A tryptophan on a helix, with proline-rich loops and several charged side chains nearby, is the landmark of this site on GMP synthase (glutamine-hydrolyzing) from Actinomycetota.

The target sequence, which may be one domain of the enzyme: MRCDVVRFVAFEDLGVWEDELTAKGFAVRYLDAGVDDLGPAALAELAVVLGAPIDADDDGRYPYLADVREVLASRAASDLPTLGICLGAQLMAMALGGGVERGQREIGWSPLTPTADAEGTPWEKLASAPVLHWHADAIVLPPGATSLASTPGTLHQAFFQGRQVGFQCHPEADPEAIERWLIGHTSDLKAWGIDVHDIRAQARTWGDDAVAASIRALRAWLETSGLLPEESGR

The starting design, a 72-residue minibinder that meets the site with two helices: MTAAEVEDMIRMTKRSFAFIEAEYKNLARNSGGAQAEQYRQKLEEDKKIHRRTIARLYEELEEAREEERRRQ

Modelled complex:
């Protein structure tokens, strides 16, 4: 089974999800937006579109954002399993008829509140621990999509429509790799007055539980989405 | 999931909600009028969801304990 991963920047990768997907039998392949042909991602058994510190509607500076939205729209039309994270979730929302707007800045590990509609879904398991946040924009929910989680500052932290699932937050984040994020986002963190030692402390306090909750949710979704081979003989 | 894993989920879900509750109360305290009331109302809705979530996790815990007893 192929998992094609659209990546914009090297330090925002699959994080803790990569080993889990590999263990489940996915051949993970990164496609670098602006460098690689993204067309193959429209046909992979699973696609993941990752985050980046650029605006989802900035096609003028980043013309390949339109190509990513086209891949996402094509996958949605056939209900092919797709995960969007941060920028990827915003591009997914746009491709599904929603959008993006200015929101409240959230940086660091903080918990989610599940919506009532999250009950019984694989993704309600994310409410069992904090998740990494790294955003200032907010998703305008696509028509027909279901909101899965909120924070006090953000109405739609996660959503789905069919097998298209978007996360404004970062359930994939590896707390052991947080230093790469601190370096990669240094200009914004300085401009916003964010104390990087607080982020390090959060990673120590919440990181292991956040990883466990994220992996439980991903496993549950993979099992219920028809992506995994059925167990033989039983 | 194992019973131990469900116990950890229960503990962490309670800890996470305590953080959320404190955040809503702080937002309501620092807001005026209608905005403060919206935060209080959202917290009450979230409390109902939280109680259902915890109730389901305790049901899962009992199922996990029963399954583990059958395997022994």
């Amino acid at each position: 089974m192929r998992c094609d991963v659209v990546r914009f920047v090297a330090f925002e990768d699959l994080g803790v999800w990569e080993d889990e997907l590999t263990a489940k039998g996915f051949a993970v392949r990164y496609l670098d937006a602006g460098v690689d042909d993204l067309g193959p991602a429209a046909l992979a058994e699973l696609a993941v579109v990752l985050g980046a510190p650029i605006d989802a509607d900035d096609d003028g500076r980043y013309p390949y954002l339109a190509d990513v939205r086209e891949v996402l729209a094509s996958r949605a039309a056939s209900d092919l399993p797709t995960l969007g994270i941060c920028l990827g979730a915003q591009l997914m929302a746009m491709a599904l008829g929603g959008g993006v707007e200015r929101g409240q800045r959230e940086i660091g590990w903080s918990p989610l509140t599940p919506t009532a509609d999250a009950e019984g879904t694989p993704w309600e398991k994310l409410a069992s621990a904090p998740v990494l946040h790294w955003h200032a924009d907010a998703i305008v929910l696509p028509p027909g999509a279901t909101s899965l989680a909120s924070t006090p500052g953000t109405l739609h932290q996660a959503f789905f429509q069919g097998r298209q699932v978007g996360f404004q937050c970062h359930p994939e984040a590896d707390p052991e790799a947080i230093e790469r994020w601190l370096i990669g986002h240094t200009s914004d963190l300085k401009a916003w007055g964010i104390d990087v030692h607080d982020i390090r402390a959060q990673a120590r306090t919440w990181g292991d539980d956040a990883v466990a909750a994220s992996i439980r949710a991903l496993r549950a979704w993979l099992e219920t989405s028809g992506l995994l081979p059925e167990e033989s003989g039983r | 999931m194992t019973a131990a894993e469900v116990e950890d989920m229960i503990r962490m879900t309670k800890r996470s909600f305590a953080f959320i509750e404190a955040e809503y109360k702080n937002l309501a305290r620092n807001s005026g009028g209608a905005q403060a009331e919206q935060y209080r109302q959202k917290l009450e809705e979230d409390k109902k969801i939280h109680r259902r979530t915890i109730a389901r996790l305790y049901e899962e815990l009992e199922e996990a304990r029963e399954e583990e007893r059958r395997r022994q």

All structures and effects on binding described here are computed, not measured. Each candidate is made from the baseline, the best design so far, and compared with it. Mutations are always in the binder.

At the start, binder helix 1 runs past target R216, W206, P111 and P152, while helix 2 faces target residues T113 to E124.

Candidate 1 is R56->E, in helix 2, and predicted affinity decreases sharply. The arginine forms salt bridges with target E119 and E124. A glutamate would put negative charge beside both, and repulsion probably explains why no reliable bound arrangement emerges. R56 stays.

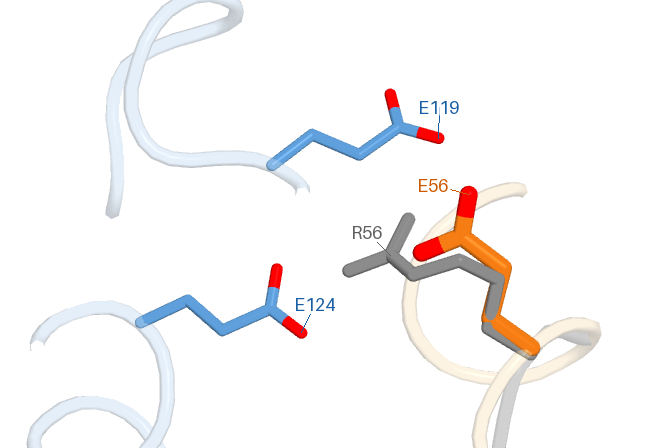
R56->E laid onto the earlier design's pose, with the old side chain gray, the new one orange, and target E119 and E124 blue. These views use one predicted model apiece and draw its polar contacts as dashes; a bond that most other predictions lack is treated as absent in the text.

Candidate 2, M9->E in helix 1, is expected to help. The methionine rests against target K125, S128 and R216, whereas the glutamate forms a salt bridge with K125, suggesting that an acid suits this basic patch. Binder T13 also gains packing and a backbone hydrogen bond with target S128, while binder S16 leaves target P111. This becomes the baseline.

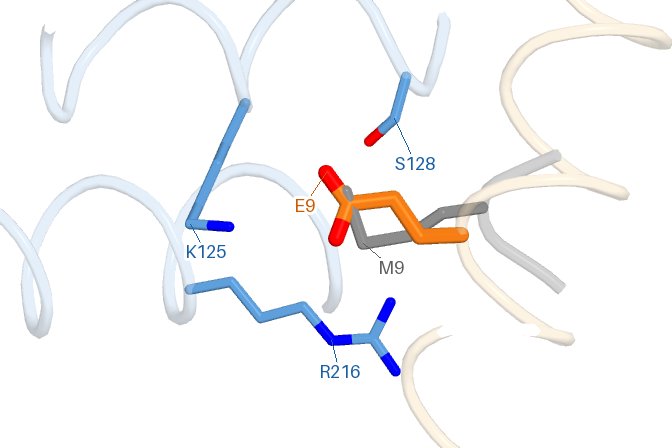
M9->E with target K125, S128 and R216.

Candidate 3 carries L27->F in helix 1 and is predicted to be deleterious. Either side chain touches target P152, and binder Y39 now joins in, so the contacts do not explain the loss. Leucine is retained.

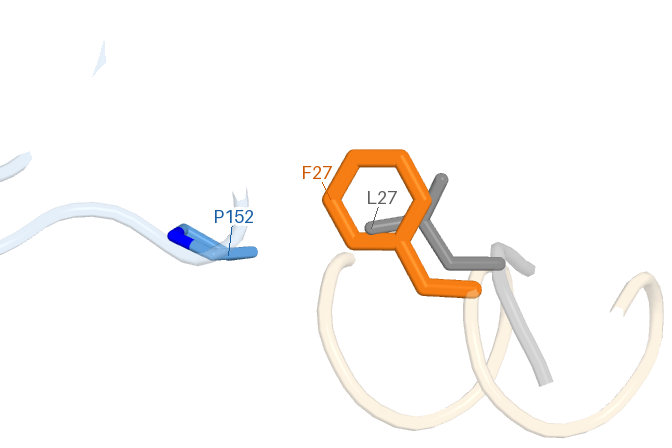
L27->F beside target P152.

With candidate 4, T53->Y in helix 2, predicted affinity increases. Threonine has no lasting contact, but the longer tyrosine reaches target E124, and binder E9 and T13 gain hydrogen bonds to target S128. The ring plausibly fills a gap at the interface. Y53 is carried forward.

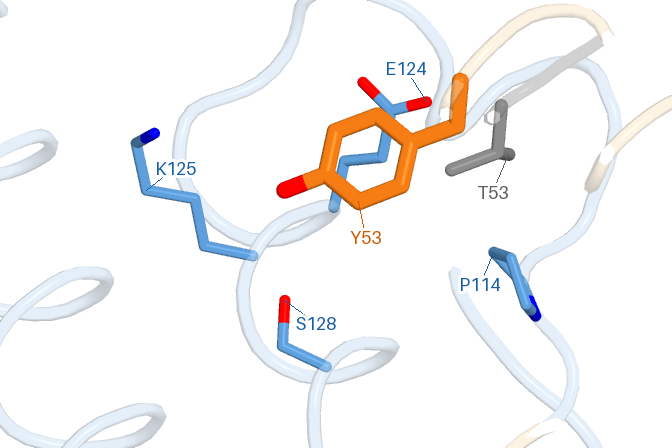
T53->Y among target P114, E124, K125 and S128.

Candidate 5, E9->R, is expected to hurt badly. The glutamate pairs with target K125, hydrogen-bonds to S128 and lies against R216. With arginine the binder has no dependable placement, probably because a positive charge now faces two basic residues. E9 stays.

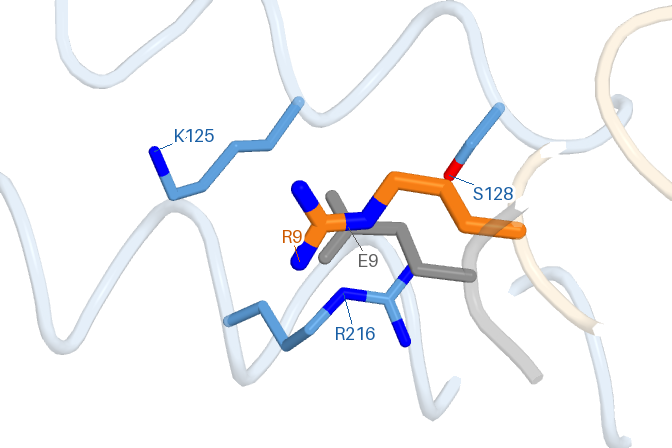
E9->R with target K125, S128 and R216.

Candidate 6 makes R11->L in helix 1, and predicted affinity decreases. Leucine gives up the salt bridge to target D209 and finds no stable contact in return. The hydrogen bonds that binder E9 and T13 gained to target S128 in candidate 4 also go. The mutation is dropped.

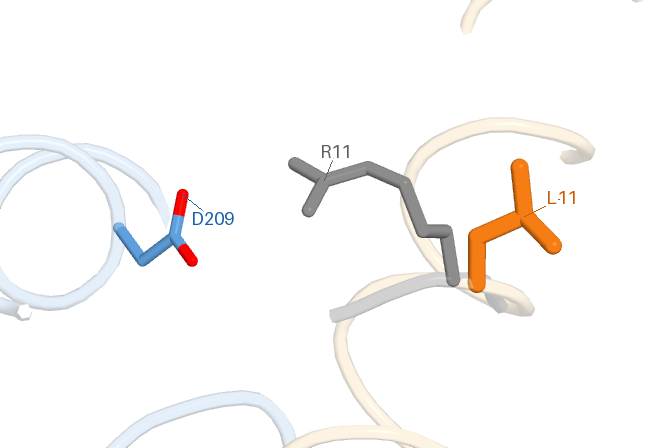
R11->L near target D209.

Candidate 7, D8->E/S16->Y/R52->K, is predicted to be strongly deleterious. In helix 1, the small S16 touches target A129, while tyrosine spreads over P111, S128, A129, P130 and W206 and hydrogen-bonds to D209. Yet the salt bridges from binder positions 8 and 9 to target R216 and K125 disappear. K52 preserves the bridge to target E119. The bulky ring may displace helix 1, although no mutation is isolated here. None is kept.

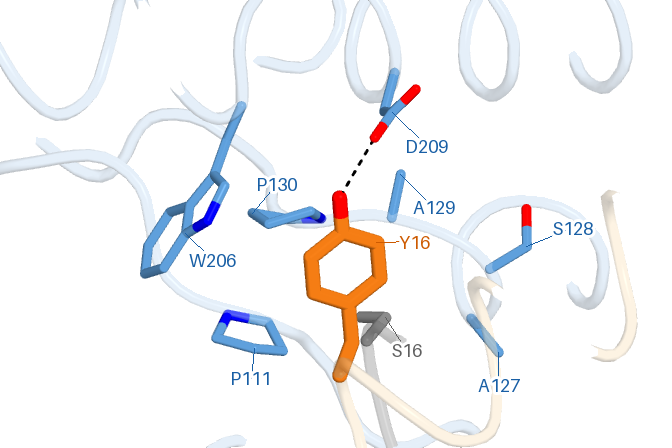
S16->Y amid target residues including P111, A129, P130, W206 and D209.

For candidate 8, R56->F, predicted affinity falls steeply. Phenylalanine loses the salt bridges to target E119 and E124 without settling against anything, and helix 1 loses contacts with target S128. Since both an acid and a neutral ring fare poorly here, the positive charge itself seems to matter. The baseline stands.

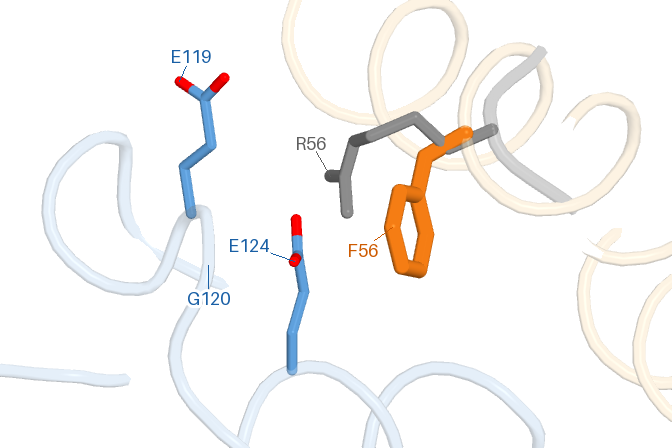
R56->F with target E119, G120 and E124.

Candidate 9, I49->M in helix 2, is expected to hurt. Isoleucine covers target P114, T115 and A116. Methionine misses P114, and binder E23 loses target P152. The branched shape may fit this stretch better, and I49 remains.

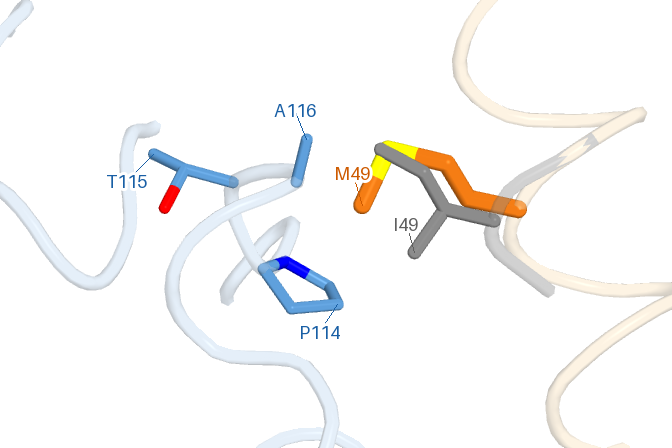
I49->M against target P114, T115 and A116.

Candidate 10 combines M1->Y/S16->W/F19->V, with a large decrease in predicted affinity. The N-terminal residue still touches target R216. W16 adds target P111, P130 and W206 to the A129 contact, but V19 keeps only P111 of the phenylalanine's S110, P111 and W206. The bridge from binder E9 to target K125 and the backbone bond from binder T13 to target S128 also break. Crowding at 16, lost coverage at 19 or both could be responsible. The set is discarded.

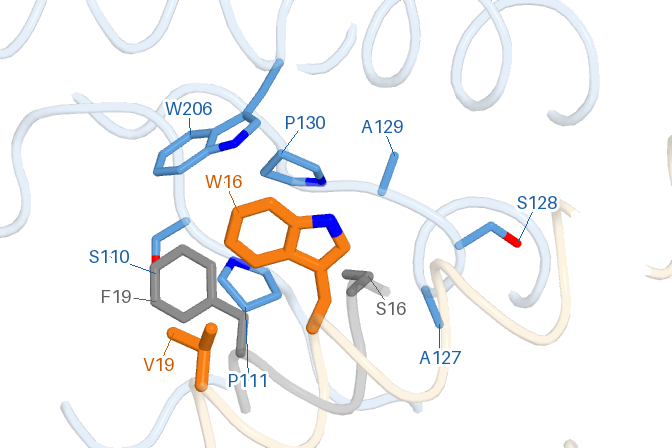
S16->W/F19->V with target residues including S110, P111, P130 and W206.

Candidate 11, I49->T, is predicted to be deleterious. Threonine holds target P114 but loses T115 and A116, while binder E23 trades target P152 for a hydrogen bond to S110. Taken with the methionine result, this suggests that position 49 needs both branching and enough nonpolar bulk. Isoleucine stays.

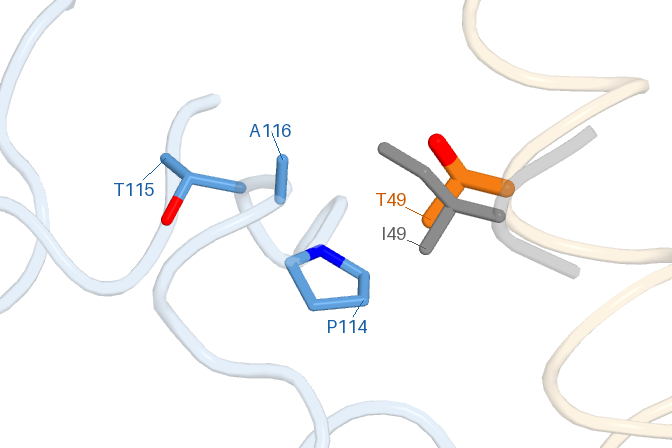
I49->T against target P114, T115 and A116.

Candidate 12, R11->Q/S16->R/I49->L, is expected to hurt severely. The original residues contact target D209, A129 and the P114 to A116 stretch, respectively. The variant yields no trustworthy complex, so the damage cannot be assigned to one mutation, and the baseline is unchanged.

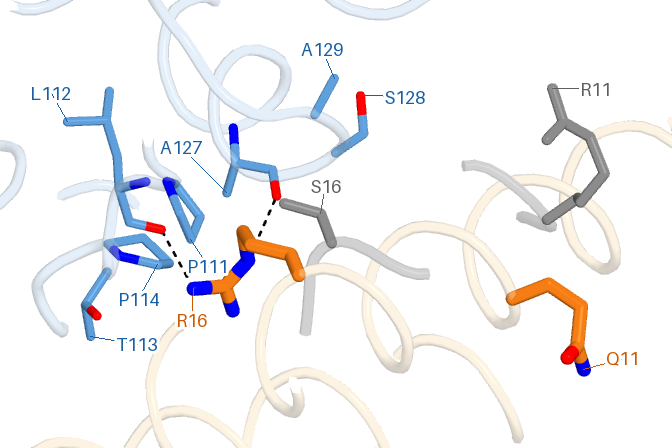
R11->Q/S16->R with target P111 to P114 and A127 to A129.

In candidate 13, D8->T/E9->Y/E23->W, predicted affinity decreases greatly. The acids that pair with target R216 and K125 are both removed, and a large ring replaces the glutamate beside target P152. Lost charge pairing is a plausible cause, but the binder's position is too uncertain to say. All three are dropped.

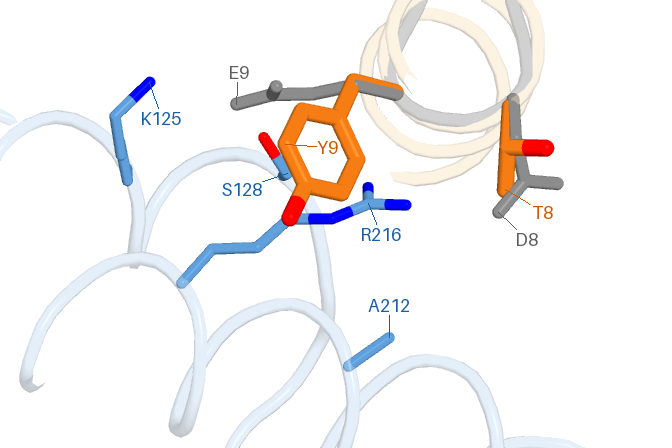
D8->T/E9->Y laid onto the earlier design's pose, with target K125, S128, A212 and R216.

Candidate 14 is E5->I, in helix 1, and is expected to hurt. Both residues only graze target R216, so direct contacts explain little. The effect may be indirect, as binder M1 loses R216 and binder E9 loses its hydrogen bond to target S128. E5 is retained.

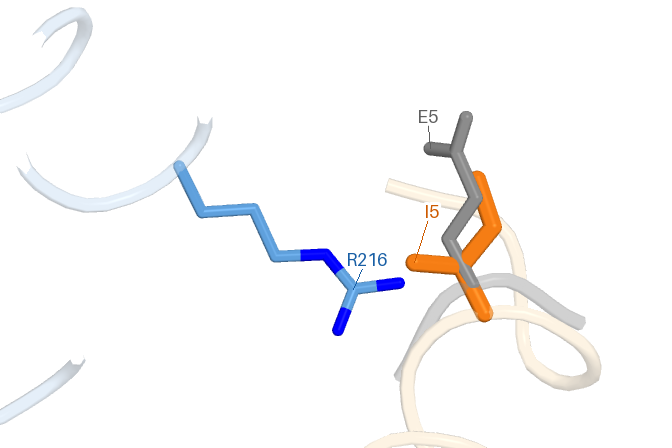
E5->I near target R216.

Candidate 15, I20->L/E23->Q/Y24->F in helix 1, is predicted to be beneficial. Positions 20 and 24 keep their packing against target P111 and P152, respectively. Position 23 shifts from touching P152 to hydrogen-bonding with target S110, a job an amide suits, though the gain belongs to the group. All three enter the baseline.

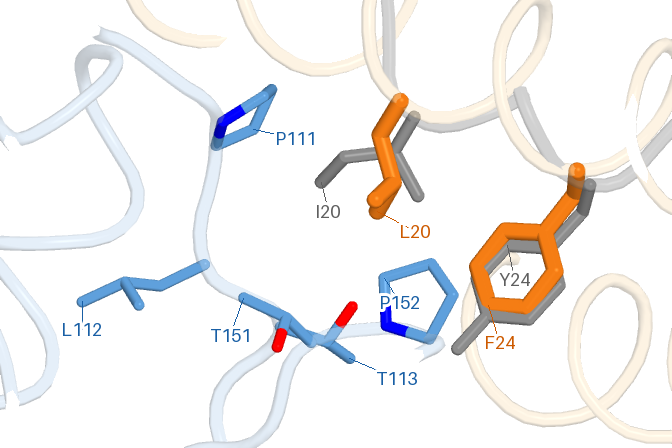
I20->L/Y24->F with target P111, L112, T113, T151 and P152.

Candidate 16, D8->E alone, is predicted to be neutral. The longer acid leaves target R216 and approaches the like-charged D209. Binder E9 loses its bridge to target K125, while binder Y53 gains target A127. These bridges appear dispensable here, which hints that candidate 7 suffers from its other mutations, although the baselines differ. D8 stays.

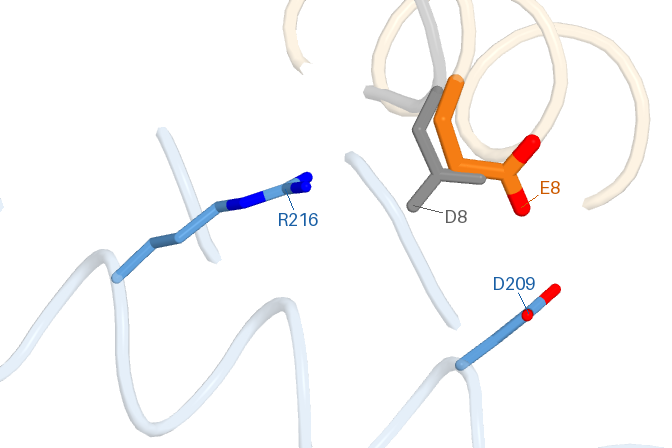
D8->E with target D209 and R216.

With candidate 17, T13->H in helix 1, predicted affinity is essentially unchanged. Histidine keeps the threonine's packing and hydrogen bonds with target S128, and also touches A127 and bonds to its backbone. Extra contacts evidently need not improve a design. The baseline keeps T13.

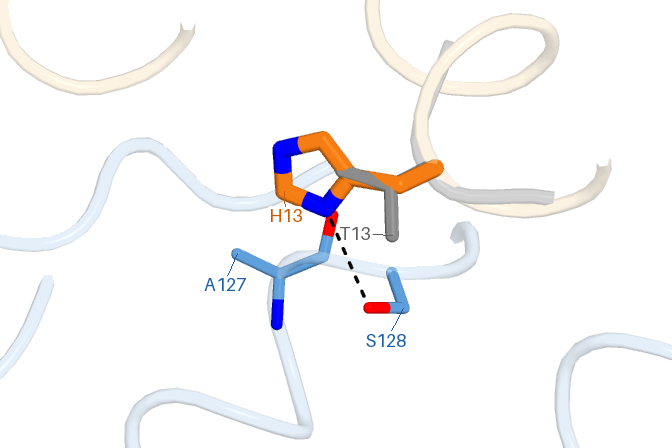
T13->H beside target A127 and S128.

Candidate 18, F24->Y/N26->S/D46->A, is expected to help. The restored tyrosine stays on target P152 and hydrogen-bonds to T113, while position 46 in helix 2 gives up its own bond to T113 and now only brushes it. Position 26 has no persistent contact either way. Binder L20, Q23 and I49 gain packing against target T113, P111 and E119, respectively. Exchanging the partner of T113 may let the helices settle closer, but the mutations are not separated. All are kept.

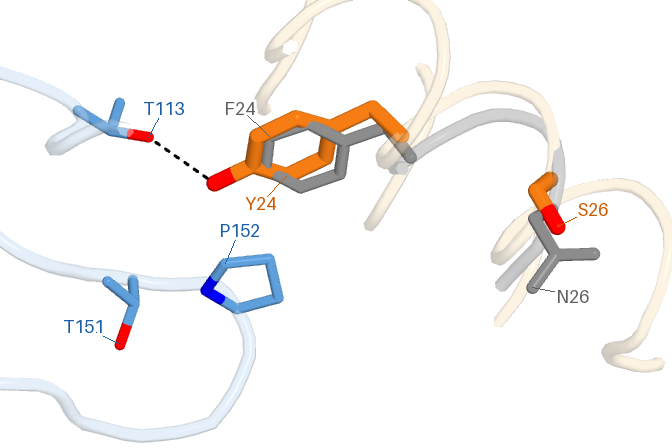
F24->Y/N26->S with target T113, T151 and P152.

Candidate 18 is the best design overall, with predicted affinity far above that of the start. Its net mutations are M9->E/I20->L/E23->Q/N26->S/D46->A/T53->Y.

Its sequence: MTAAEVEDEIRMTKRSFAFLEAQYKSLARNSGGAQAEQYRQKLEEAKKIHRRYIARLYEELEEAREEERRRQ

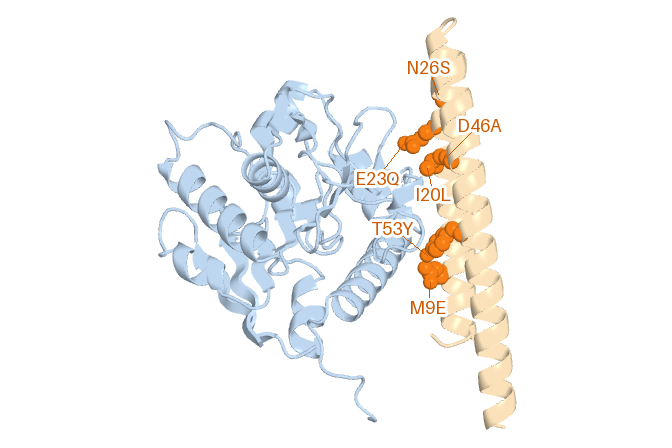
The final complex, with the target pale blue, the binder pale orange, and side chains that differ from the start as orange spheres.

For this target, the predictions favor a binder that matches the local charges. That means arginine at 56 facing target E119 and E124, accompanied by R52, along with glutamate at 9 near target K125 and R216, and arginine at 11 toward target D209. For packing, they favor isoleucine at 49 across target P114 to A116, tyrosine at 53 against target E124, and leucine over phenylalanine at 27. On the less direct evidence of combined mutations, they also favor F19 over target P111 and W206, a small residue at 16, L20 beside P111, and Q23 and Y24 as hydrogen-bond partners for target S110 and T113, with alanine at 46. They disfavor reversing the charge at 9 or 56, putting hydrophobic residues in place of the charges at 5, 11 or 56, reshaping position 49, and combinations that put a large side chain at 16.